The target is heme oxygenase (staphylobilin-producing), from bacteria.

Target sequence: MYLTINRFKVRPGQEAAFEEIWQNRESKLPDMDGFVEFHLFRGATTEEATIYLSHTLWRDKAAFDGWAKSQNFRGSHKGVRDHGTIYLGPPELEIYDSVQRISAKG

Starting nanobody, numbered sequentially along the chain: EVQLVESGGGLVQPGRSLTLSCAASGFTGIVYSVGWYRQAPGKQRELVAAIYFDILYYADSVKGRFTISRDNAKNSIYLQMNSLRPEDTALYYCAAIEVKGYRRIKYWGQGTQVTVSS

Predicted starting complex, target first:
């Protein structure tokens, strides 16, 4: 499995605005071939930011590549509202391959 | 080979406008982000504006004055800079992040100088 994580630094006091944007978006992820799961995690508030992680799990790299290419052809040129008002900086991308998976018993 | 080539810098008076251009080529992976950084004398390089898929970011110091855009057909990234101030004087760099497998790779251009002076 291929895991992508975007780490967002959200300006203190802008957490509700950030969450509203993400929760109200129309996601095409469920329709993408090889999409496994998505979580948006809210982490601790540090002195300078509240950290959020978007955790997206793909069957493989090719599935991620397919999704990433589809993002380049989106018709909207408008980014998320309140760009620099919400974010303290660019998201930081991290990439992982799964080497062990243990699931709960059904 | 990935190449980023900036152009459009120069000497301008305060209150005027400039457009910076960055010709980008040679990517074989997914282009995750493109953006503009600047470095003023004696200061660290700072992010000015960026595009991360459908997310736009602007530094607080340039909001409402600068606009980043991308023309995929020309493989070009632009920075429209309006209402320029002396504090905008810096070497401006085009930058991009490419995703190849499990690696993210950051590329820099050579930079183009913008000088705002009376």
């Amino acid at each position: 499995m291929y895991l992508t994580i975007n780490r967002f630094k959200v300006r203190p006091g802008q957490e509700a605005a950030f969450e509203e944007i993400w929760q109200n978006r129309e996601s095409k992820l469920p329709d993408m071939d090889g999409f496994v799961e998505f979580h948006l995690f809210r982490g601790a508030t540090t002195e300078e930011a509240t950290i959020y992680l978007s955790h997206t799990l793909w069957r493989d790299k090719a599935a991620f590549d397919g999704w990433a290419k589809s993002q380049n052809f989106r018709g909207s040129h408008k980014g998320v509202r309140d760009h620099g008002t919400i974010y303290l900086g660019p998201p930081e991308l991290e990439i992982y391959d799964s080497v062990q998976r243990i699931s709960a018993k059904g | 080979e990935v190449q980023l080539v900036e152009s459009g810098g120069g000497l301008v008076q305060p209150g005027r406008s400039l457009t910076l251009s960055c010709a980008a080529s040679g990517f074989t992976g997914i282009v995750y982000s493109v953006g503009w950084y600047r470095q003023a004398p004696g200061k660290q390089r700072e992010l000015v504006a960026a595009i991360y898929f459908d997310i736009l970011y602007y530094a607080d110091s340039v909001k409402g004055r600068f606009t980043i855009s991308r023309d995929n057909a020309k493989n070009s990234i632009y920075l429209q800079m309006n209402s320029l101030r002396p504090e905008d004087t810096a070497l401006y760099y085009c930058a991009a992040i490419e995703v190849k497998g499990y690696r993210r790779i950051k590329y820099w251009g050579q930079g183009t100088q913008v000088t705002v002076s009376s």

All structures and effects on binding here are computed, not measured, and reflect how a structure prediction model judges the interface.

## Mutant 1: positions 58 and 101

The binder takes two mutations, Tyr58 to Gln in CDR2 and Gly101 to Trp in CDR3. Tyr58 only grazes target Gly84, while the backbone of Gly101 hydrogen-bonds to target Tyr2. The predicted outcome is no change in affinity, so the starting design remains the baseline. Gln58 finds no lasting partner, and Trp101 keeps the backbone bond and leans on target Lys61. Binder Phe53 gains target Phe64 as binder Tyr102 loses target Ile95, changes that may offset each other.

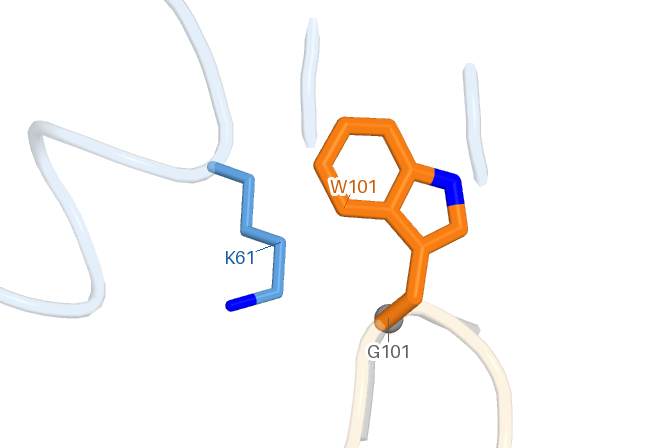
Gly101 to Trp beside target Lys61, with the old residue gray, the new one orange and the target blue. Throughout, dashed lines are the polar contacts of just the one model drawn; the discussion ignores those that don't recur across predictions.

## Mutant 2: positions 32 and 57

Tyr32 to Phe in CDR1 comes with Tyr57 to Arg in CDR2. Tyr32 hydrogen-bonds to target Asn6 and rests on Leu93; Tyr57 lies against target Tyr87 and Gly89. The predicted effect is that binding gets far weaker, and the baseline stands. The complex cannot be modelled reliably, so there are no new contacts to read, and neither mutation can be blamed alone.

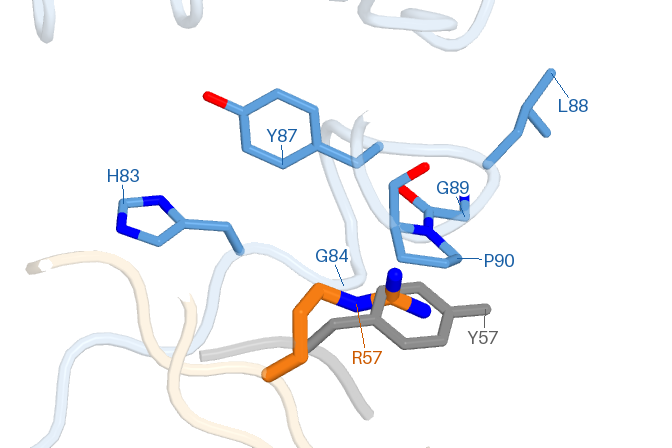
Tyr57 to Arg, with target Tyr87, Leu88, Gly89 and Pro90.

## Mutant 3: position 56

Leu56 to Ile moves the branch point of a CDR2 side chain that just brushes target His83. The computed verdict is inconsequential, and the baseline keeps leucine. Ile56 settles against target Val80, but exchanging such similar hydrophobic residues apparently does little here.

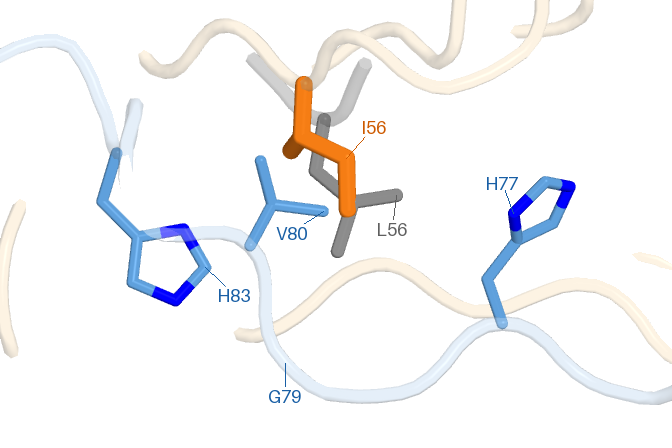
Leu56 to Ile, with target His77, Gly79, Val80 and His83.

## Mutant 4: position 104

Arg104 to Leu removes a charge from CDR3, where the arginine lies against target Leu93. The predicted outcome is a gain of affinity, and this becomes the baseline. Leu104 covers both Leu93 and Ile95, neighbors on one face of a target strand, and binder Tyr57 picks up target Pro90. Leucine probably suits the hydrophobic strand better because it can be buried without the cost of stripping water from a charged group.

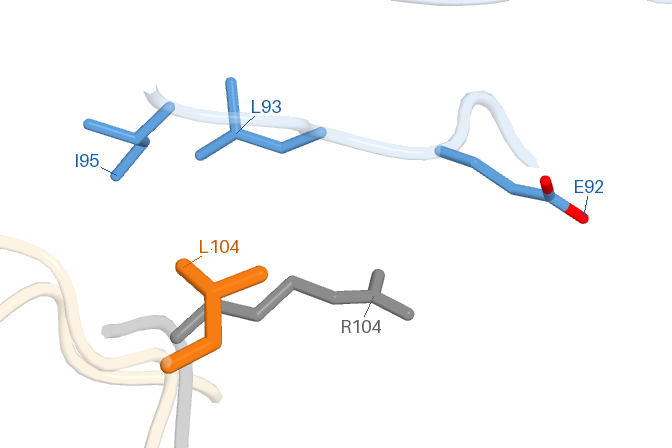
Arg104 to Leu, with target Glu92, Leu93 and Ile95.

## Mutant 5: position 57

Tyr57 to Phe takes the hydroxyl off a ring that now sits on the target loop at Gly89 and Pro90. Binding is expected to get neither stronger nor weaker, and tyrosine stays. Phe57 holds the same target residues and adds Tyr87 and Pro91. The hydroxyl looks dispensable, which suggests that the ring does the work.

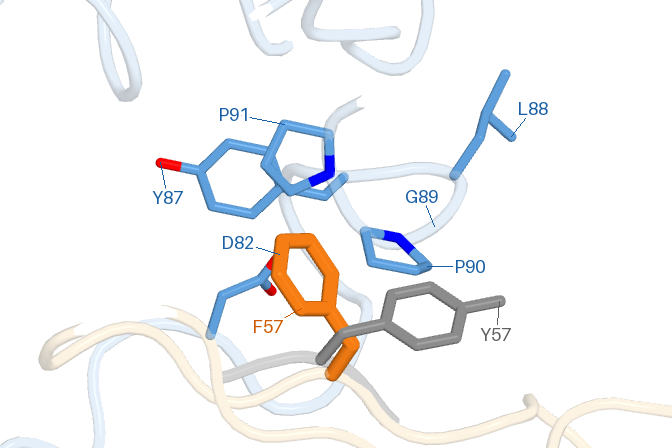
Tyr57 to Phe, with the target loop from Tyr87 to Pro91.

## Mutant 6: positions 51 and 57

Ile51 to Thr and Tyr57 to Arg both fall in CDR2. Ile51 has no consistent partner, whereas Tyr57 covers target Gly89 and Pro90. The computed verdict is detrimental, and neither is kept. Thr51 stays out of contact, and Arg57 retains only Gly89. In the binder framework, Leu47 leaves target Pro90 and Asp60 loses its salt bridge to target Arg11. Arginine is the likelier culprit, as a flexible, charged substitute for a flat ring, though Thr51 could also unsettle CDR2.

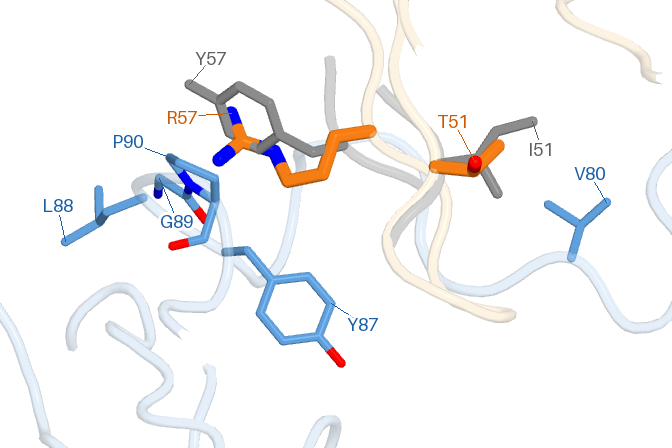
Tyr57 to Arg and Ile51 to Thr, with target Val80 and Tyr87 through Pro90.

## Mutant 7: positions 57 and 102

Tyr57 to Trp, over target Gly89 and Pro90, is paired with Tyr102 to Ser in CDR3. Tyr102 touches target Tyr2, Ile95, Tyr96 and Asp97, and hydrogen-bonds to the aspartate. The prediction is no change in affinity, so the baseline holds. Trp57 covers the same loop residues, while Ser102 keeps only a hydrogen bond to Asp97. The ring at 102 may contribute little, unless one mutation is masking the other.

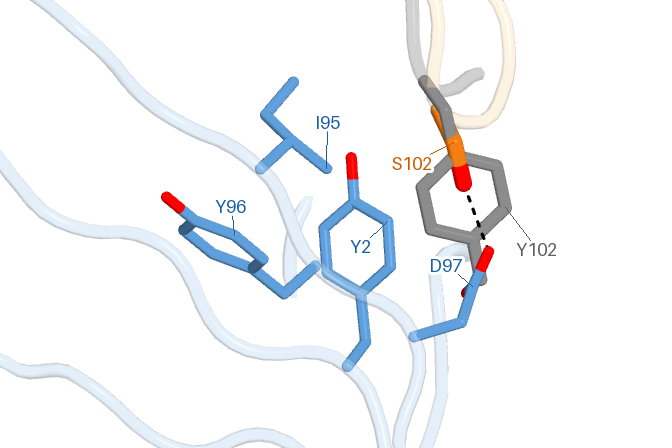
Tyr102 to Ser, with target Tyr2, Ile95, Tyr96 and Asp97.

## Mutant 8: positions 32 and 57

Here Tyr32 to Phe accompanies Tyr57 to Met. Tyr32 bonds to target Asn6 and touches Leu93, and Tyr57 rests on target Gly89 and Pro90. The expected effect is weaker binding, and the pair is dropped. Phe32 still touches both partners but cannot make the hydrogen bond. Met57 spreads over target Tyr87, Gly89, Pro90 and Pro91. Either the missing hydroxyl at 32 or the missing ring at 57 could be responsible.

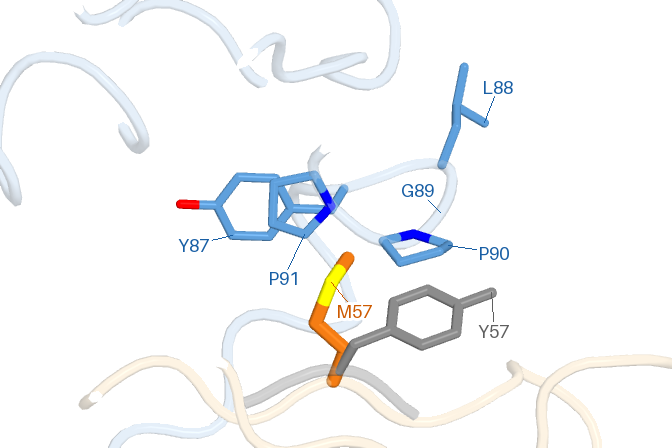
Tyr57 to Met, with target Tyr87 through Pro91.

## Mutant 9: position 102

Tyr102 to Gly removes the whole side chain that meets target Tyr2 and Ile95 through Asp97. The variant is computed to be detrimental and is set aside. Gly102 merely skims target Tyr2 and Lys61, and binder Gly101 loses its backbone bond to Tyr2, although the backbone of binder Val31 gains one to target Asn72. Besides the lost packing, consecutive glycines may leave CDR3 too flexible.

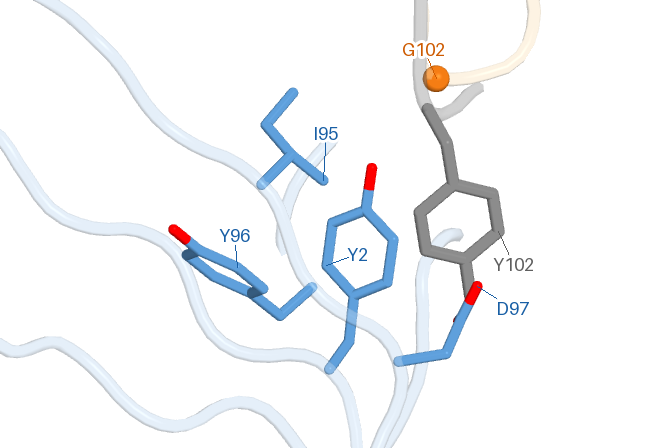
Tyr102 to Gly, with target Tyr2 and Ile95 through Asp97.

## Mutant 10: position 101

Gly101 to Tyr adds a ring to the residue whose backbone bonds to target Tyr2. The predicted outcome is unchanged affinity, and glycine stays. Tyr101 preserves the bond and reaches target Lys61, but binder Tyr102 slips off target Tyr2 and Ile95. As with tryptophan, the added packing seems to come at a neighbor's expense.

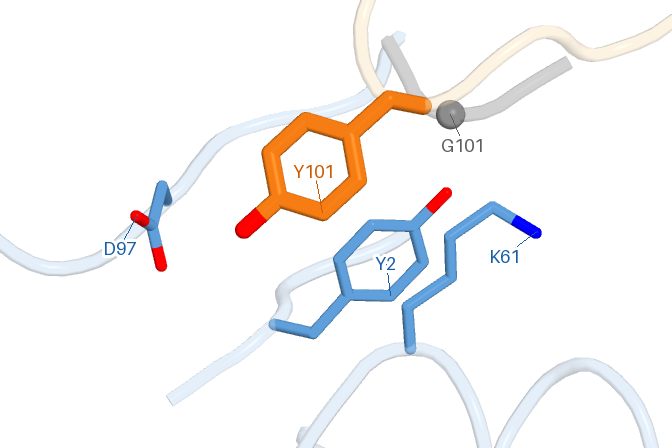
Gly101 to Tyr, with target Tyr2, Lys61 and Asp97.

## Mutant 11: position 104

Leu104 to Phe enlarges the side chain lying on target Leu93 and Ile95. Binding is predicted to get weaker, so leucine remains. Phe104 touches the same pair, but binder Val99 loses target Ile95 and binder Gly101 loses its bond to target Tyr2. The ring probably displaces the rest of CDR3, so size seems to matter here along with hydrophobicity.

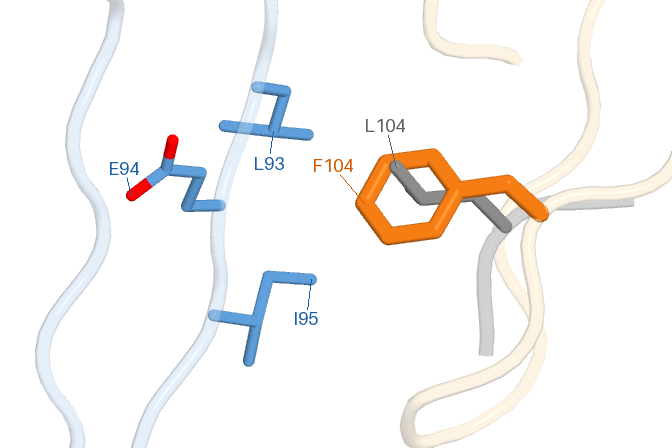
Leu104 to Phe, with target Leu93, Glu94 and Ile95.

## Mutant 12: position 101

Gly101 to Glu puts a negative charge beside the backbone bond to target Tyr2. The modelled verdict is inconsequential, leaving the baseline as it is. The bond survives, and the carboxylate finds no steady partner. A contact made through the main chain would explain why such different side chains are tolerated.

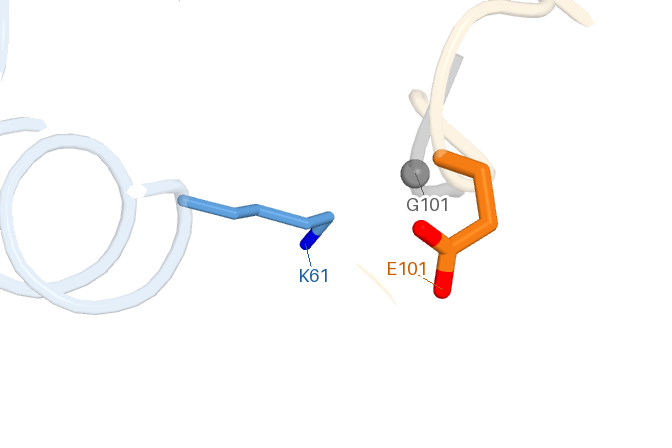
Gly101 to Glu, with target Lys61.

## Mutant 13: position 99

Val99 to Tyr replaces a compact CDR3 residue resting on target Ile95. The predicted outcome is a loss of affinity, and valine is retained. Tyr99 keeps Ile95, reaches target Phe64 and hydrogen-bonds to target Tyr2. However, binder Tyr102 loses target Tyr96, and binder Lys63 loses its bond to the backbone of target Gly84. Making room for the ring may shift the nanobody enough to outweigh the local gains.

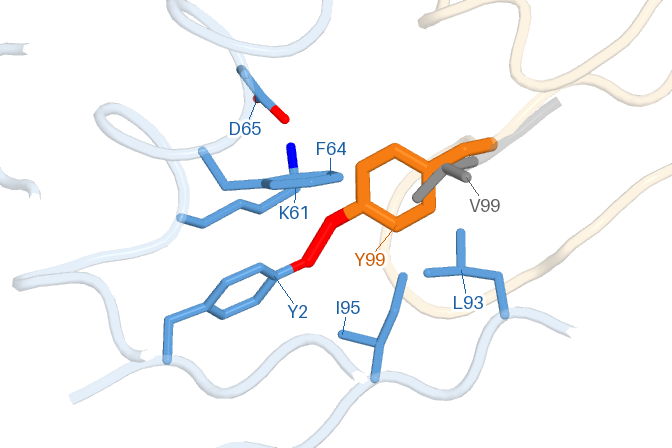
Val99 to Tyr, with target Tyr2, Phe64, Leu93 and Ile95.

## Mutant 14: position 32

Tyr32 to Asn shortens the CDR1 residue that bonds to target Asn6 and touches Leu93. Modelled binding gets neither stronger nor weaker, and the baseline is unchanged. Asn32 keeps Leu93 but loses the bond. Binder Tyr52 now contacts target Glu92 and Leu93 and bonds to the latter's backbone, which may compensate. The Asn6 bond does not appear essential.

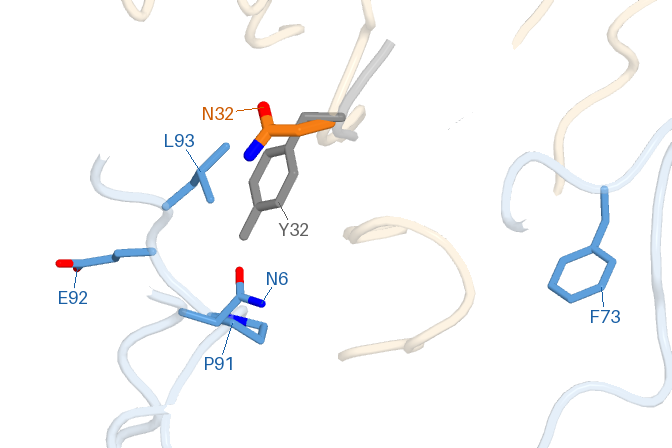
Tyr32 to Asn, with target Asn6, Glu92 and Leu93.

## Mutant 15: positions 52 and 56

Tyr52 to Thr joins Leu56 to Ile in CDR2. In this baseline, Tyr52 sits on target Pro90 and Pro91, and Leu56 on target Val80, Arg81 and Asp82. The computed verdict is beneficial, and both mutations enter the baseline. Thr52 keeps Pro91, Ile56 keeps Val80, and binder Ile55 now reaches Pro91 too. A smaller residue at 52 may let CDR2 seat more closely. Ile56 alone made no difference earlier, which points toward Thr52, but the two could be cooperating.

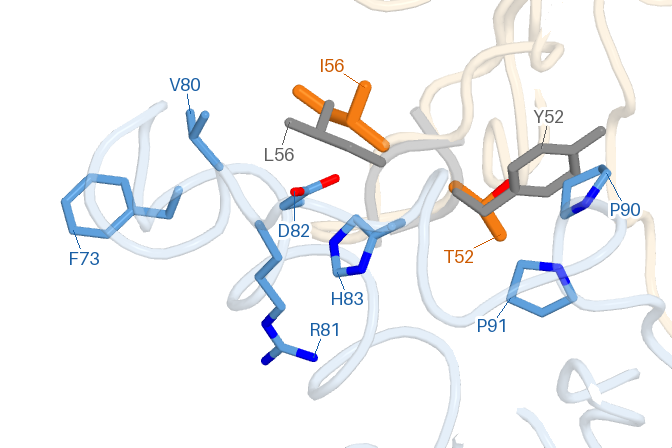
Leu56 to Ile and Tyr52 to Thr, with target Val80 through His83, Pro90 and Pro91.

## Mutant 16: positions 54 and 57

Asp54 to Tyr is combined with Tyr57 to Leu, again in CDR2. Asp54 touches target Gly79, and Tyr57 now spans target Tyr87 through Pro90. A loss of affinity is predicted, and neither is carried forward. Tyr54 reaches target Asn6, Phe8 and Trp22, while binder Ile55 loses Phe8 and binder Tyr32 loses a bond to the backbone of target Pro91. Leu57 gives up target Leu88. Competition for Phe8 and removal of the ring at 57 are both plausible causes.

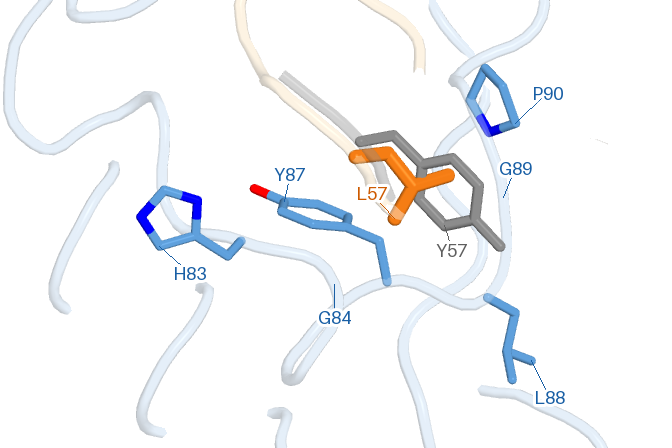
Tyr57 to Leu, with target His83, Gly84 and Tyr87 through Pro90.

## Mutant 17: positions 30 and 57

Ile30 to Arg in CDR1 comes with Tyr57 to Thr. Ile30 lies along a target helix at Asp65, Ala68 and Lys69, and Tyr57 along target Tyr87 through Pro90. Binding is expected to weaken, so the baseline stands. Arg30 shifts to target Trp67 and Ala68 without forming a salt bridge to Asp65, and Thr57 reaches only Gly89 and Pro90. Poorer packing at either site could account for the result.

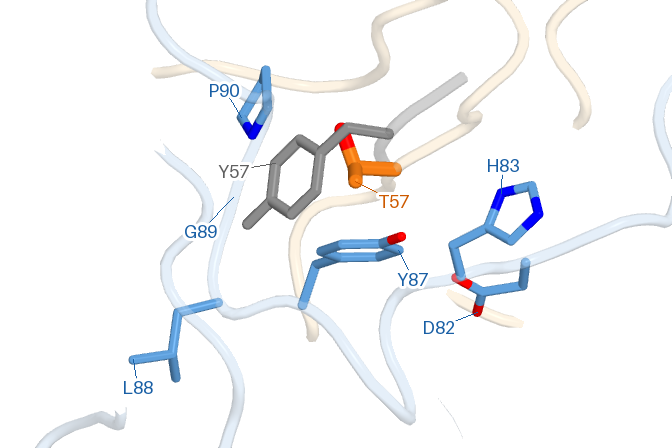
Tyr57 to Thr, with target Tyr87 through Pro90.

## Mutant 18: position 102

Tyr102 to Val replaces the residue that touches target Tyr2 and Ile95 through Asp97 and hydrogen-bonds to Asp97. The computed verdict is strongly beneficial, making this the new baseline. Val102 keeps Ile95, Tyr96 and Asp97, without the bond. Elsewhere, binder Phe53 gains target Asn6 and Phe64, binder Ile51 meets target Arg74, and binder Tyr32 gives up its bonds to target Asn6 and Pro91. Valine may preserve strand packing that glycine and serine cannot, while being compact enough to let the nanobody settle.

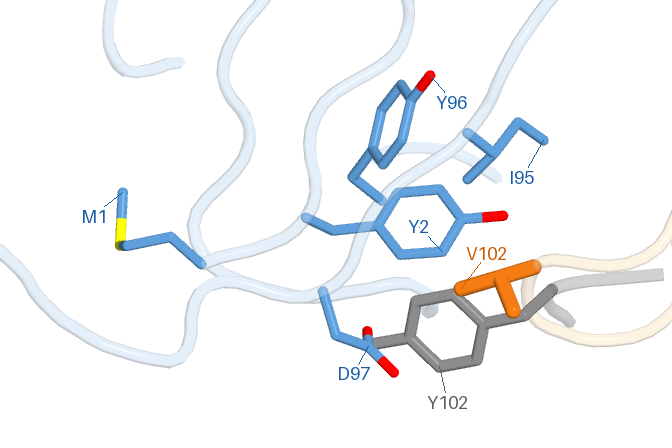
Tyr102 to Val, with target Tyr2, Ile95, Tyr96 and Asp97.

## Mutant 19: position 53

Phe53 to Trp enlarges a CDR2 ring surrounded by target Asn6, Phe64, Trp67, Phe73 and Leu93. The predicted outcome is a large loss of affinity, and phenylalanine stays. Trp53 loses Asn6 and Phe73, and binder Ile30, Ala50 and Ile51 come away from target Asp65, Pro90 and Arg74, respectively. Hydrogen bonds gained by binder Tyr32 and Asp54 do not make up for this. The indole is probably too bulky for the pocket and props the interface open.

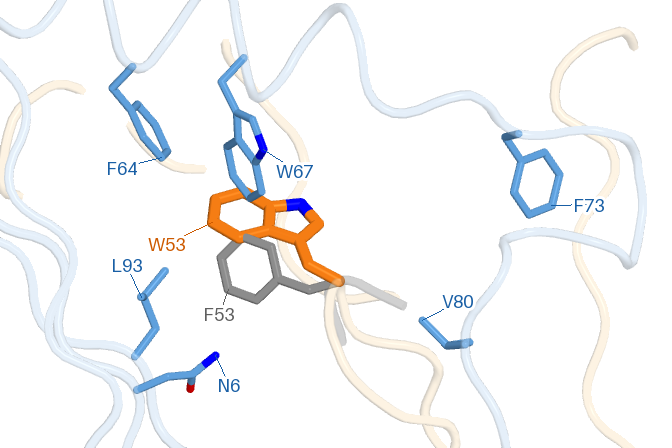
Phe53 to Trp, with target Asn6, Phe64, Trp67, Phe73 and Leu93.

## The best design and what the target favors

Mutant 18 ranks highest, with predicted binding far better than that of the start. It carries Tyr52 to Thr, Leu56 to Ile, Tyr102 to Val and Arg104 to Leu.

Final sequence: EVQLVESGGGLVQPGRSLTLSCAASGFTGIVYSVGWYRQAPGKQRELVAAITFDIIYYADSVKGRFTISRDNAKNSIYLQMNSLRPEDTALYYCAAIEVKGVRLIKYWGQGTQVTVSS

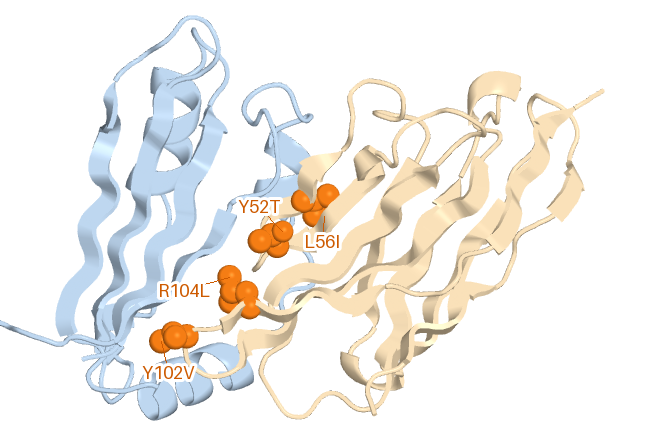
The whole final complex, with the target pale blue, the binder pale orange and the side chains that differ from the start as orange spheres.

The predictions favor compact aliphatic side chains where CDR3 meets the target strand from Leu93 to Asp97: valine at binder positions 99 and 102, and leucine at 104. Position 101 appears to work through its backbone and accepts varied side chains.

In CDR2, they favor phenylalanine at 53 for the target's largely aromatic pocket, Thr52 together with Ile56, and a ring at 57 over target Gly89 and Pro90. Every mutant without that ring fares worse, though each carries a second mutation. Binder Ile30 on the target helix, Ile55 on target Phe8 and Asp60 opposite target Arg11 also support the modelled interface, but none is tested alone.

The predictions argue against aromatic bulk at 99, 102 or 104, arginine at 104, glycine at 102 and tryptophan at 53. Overall, they reward hydrophobic side chains of a fitting size more than added bulk or extra hydrogen bonds.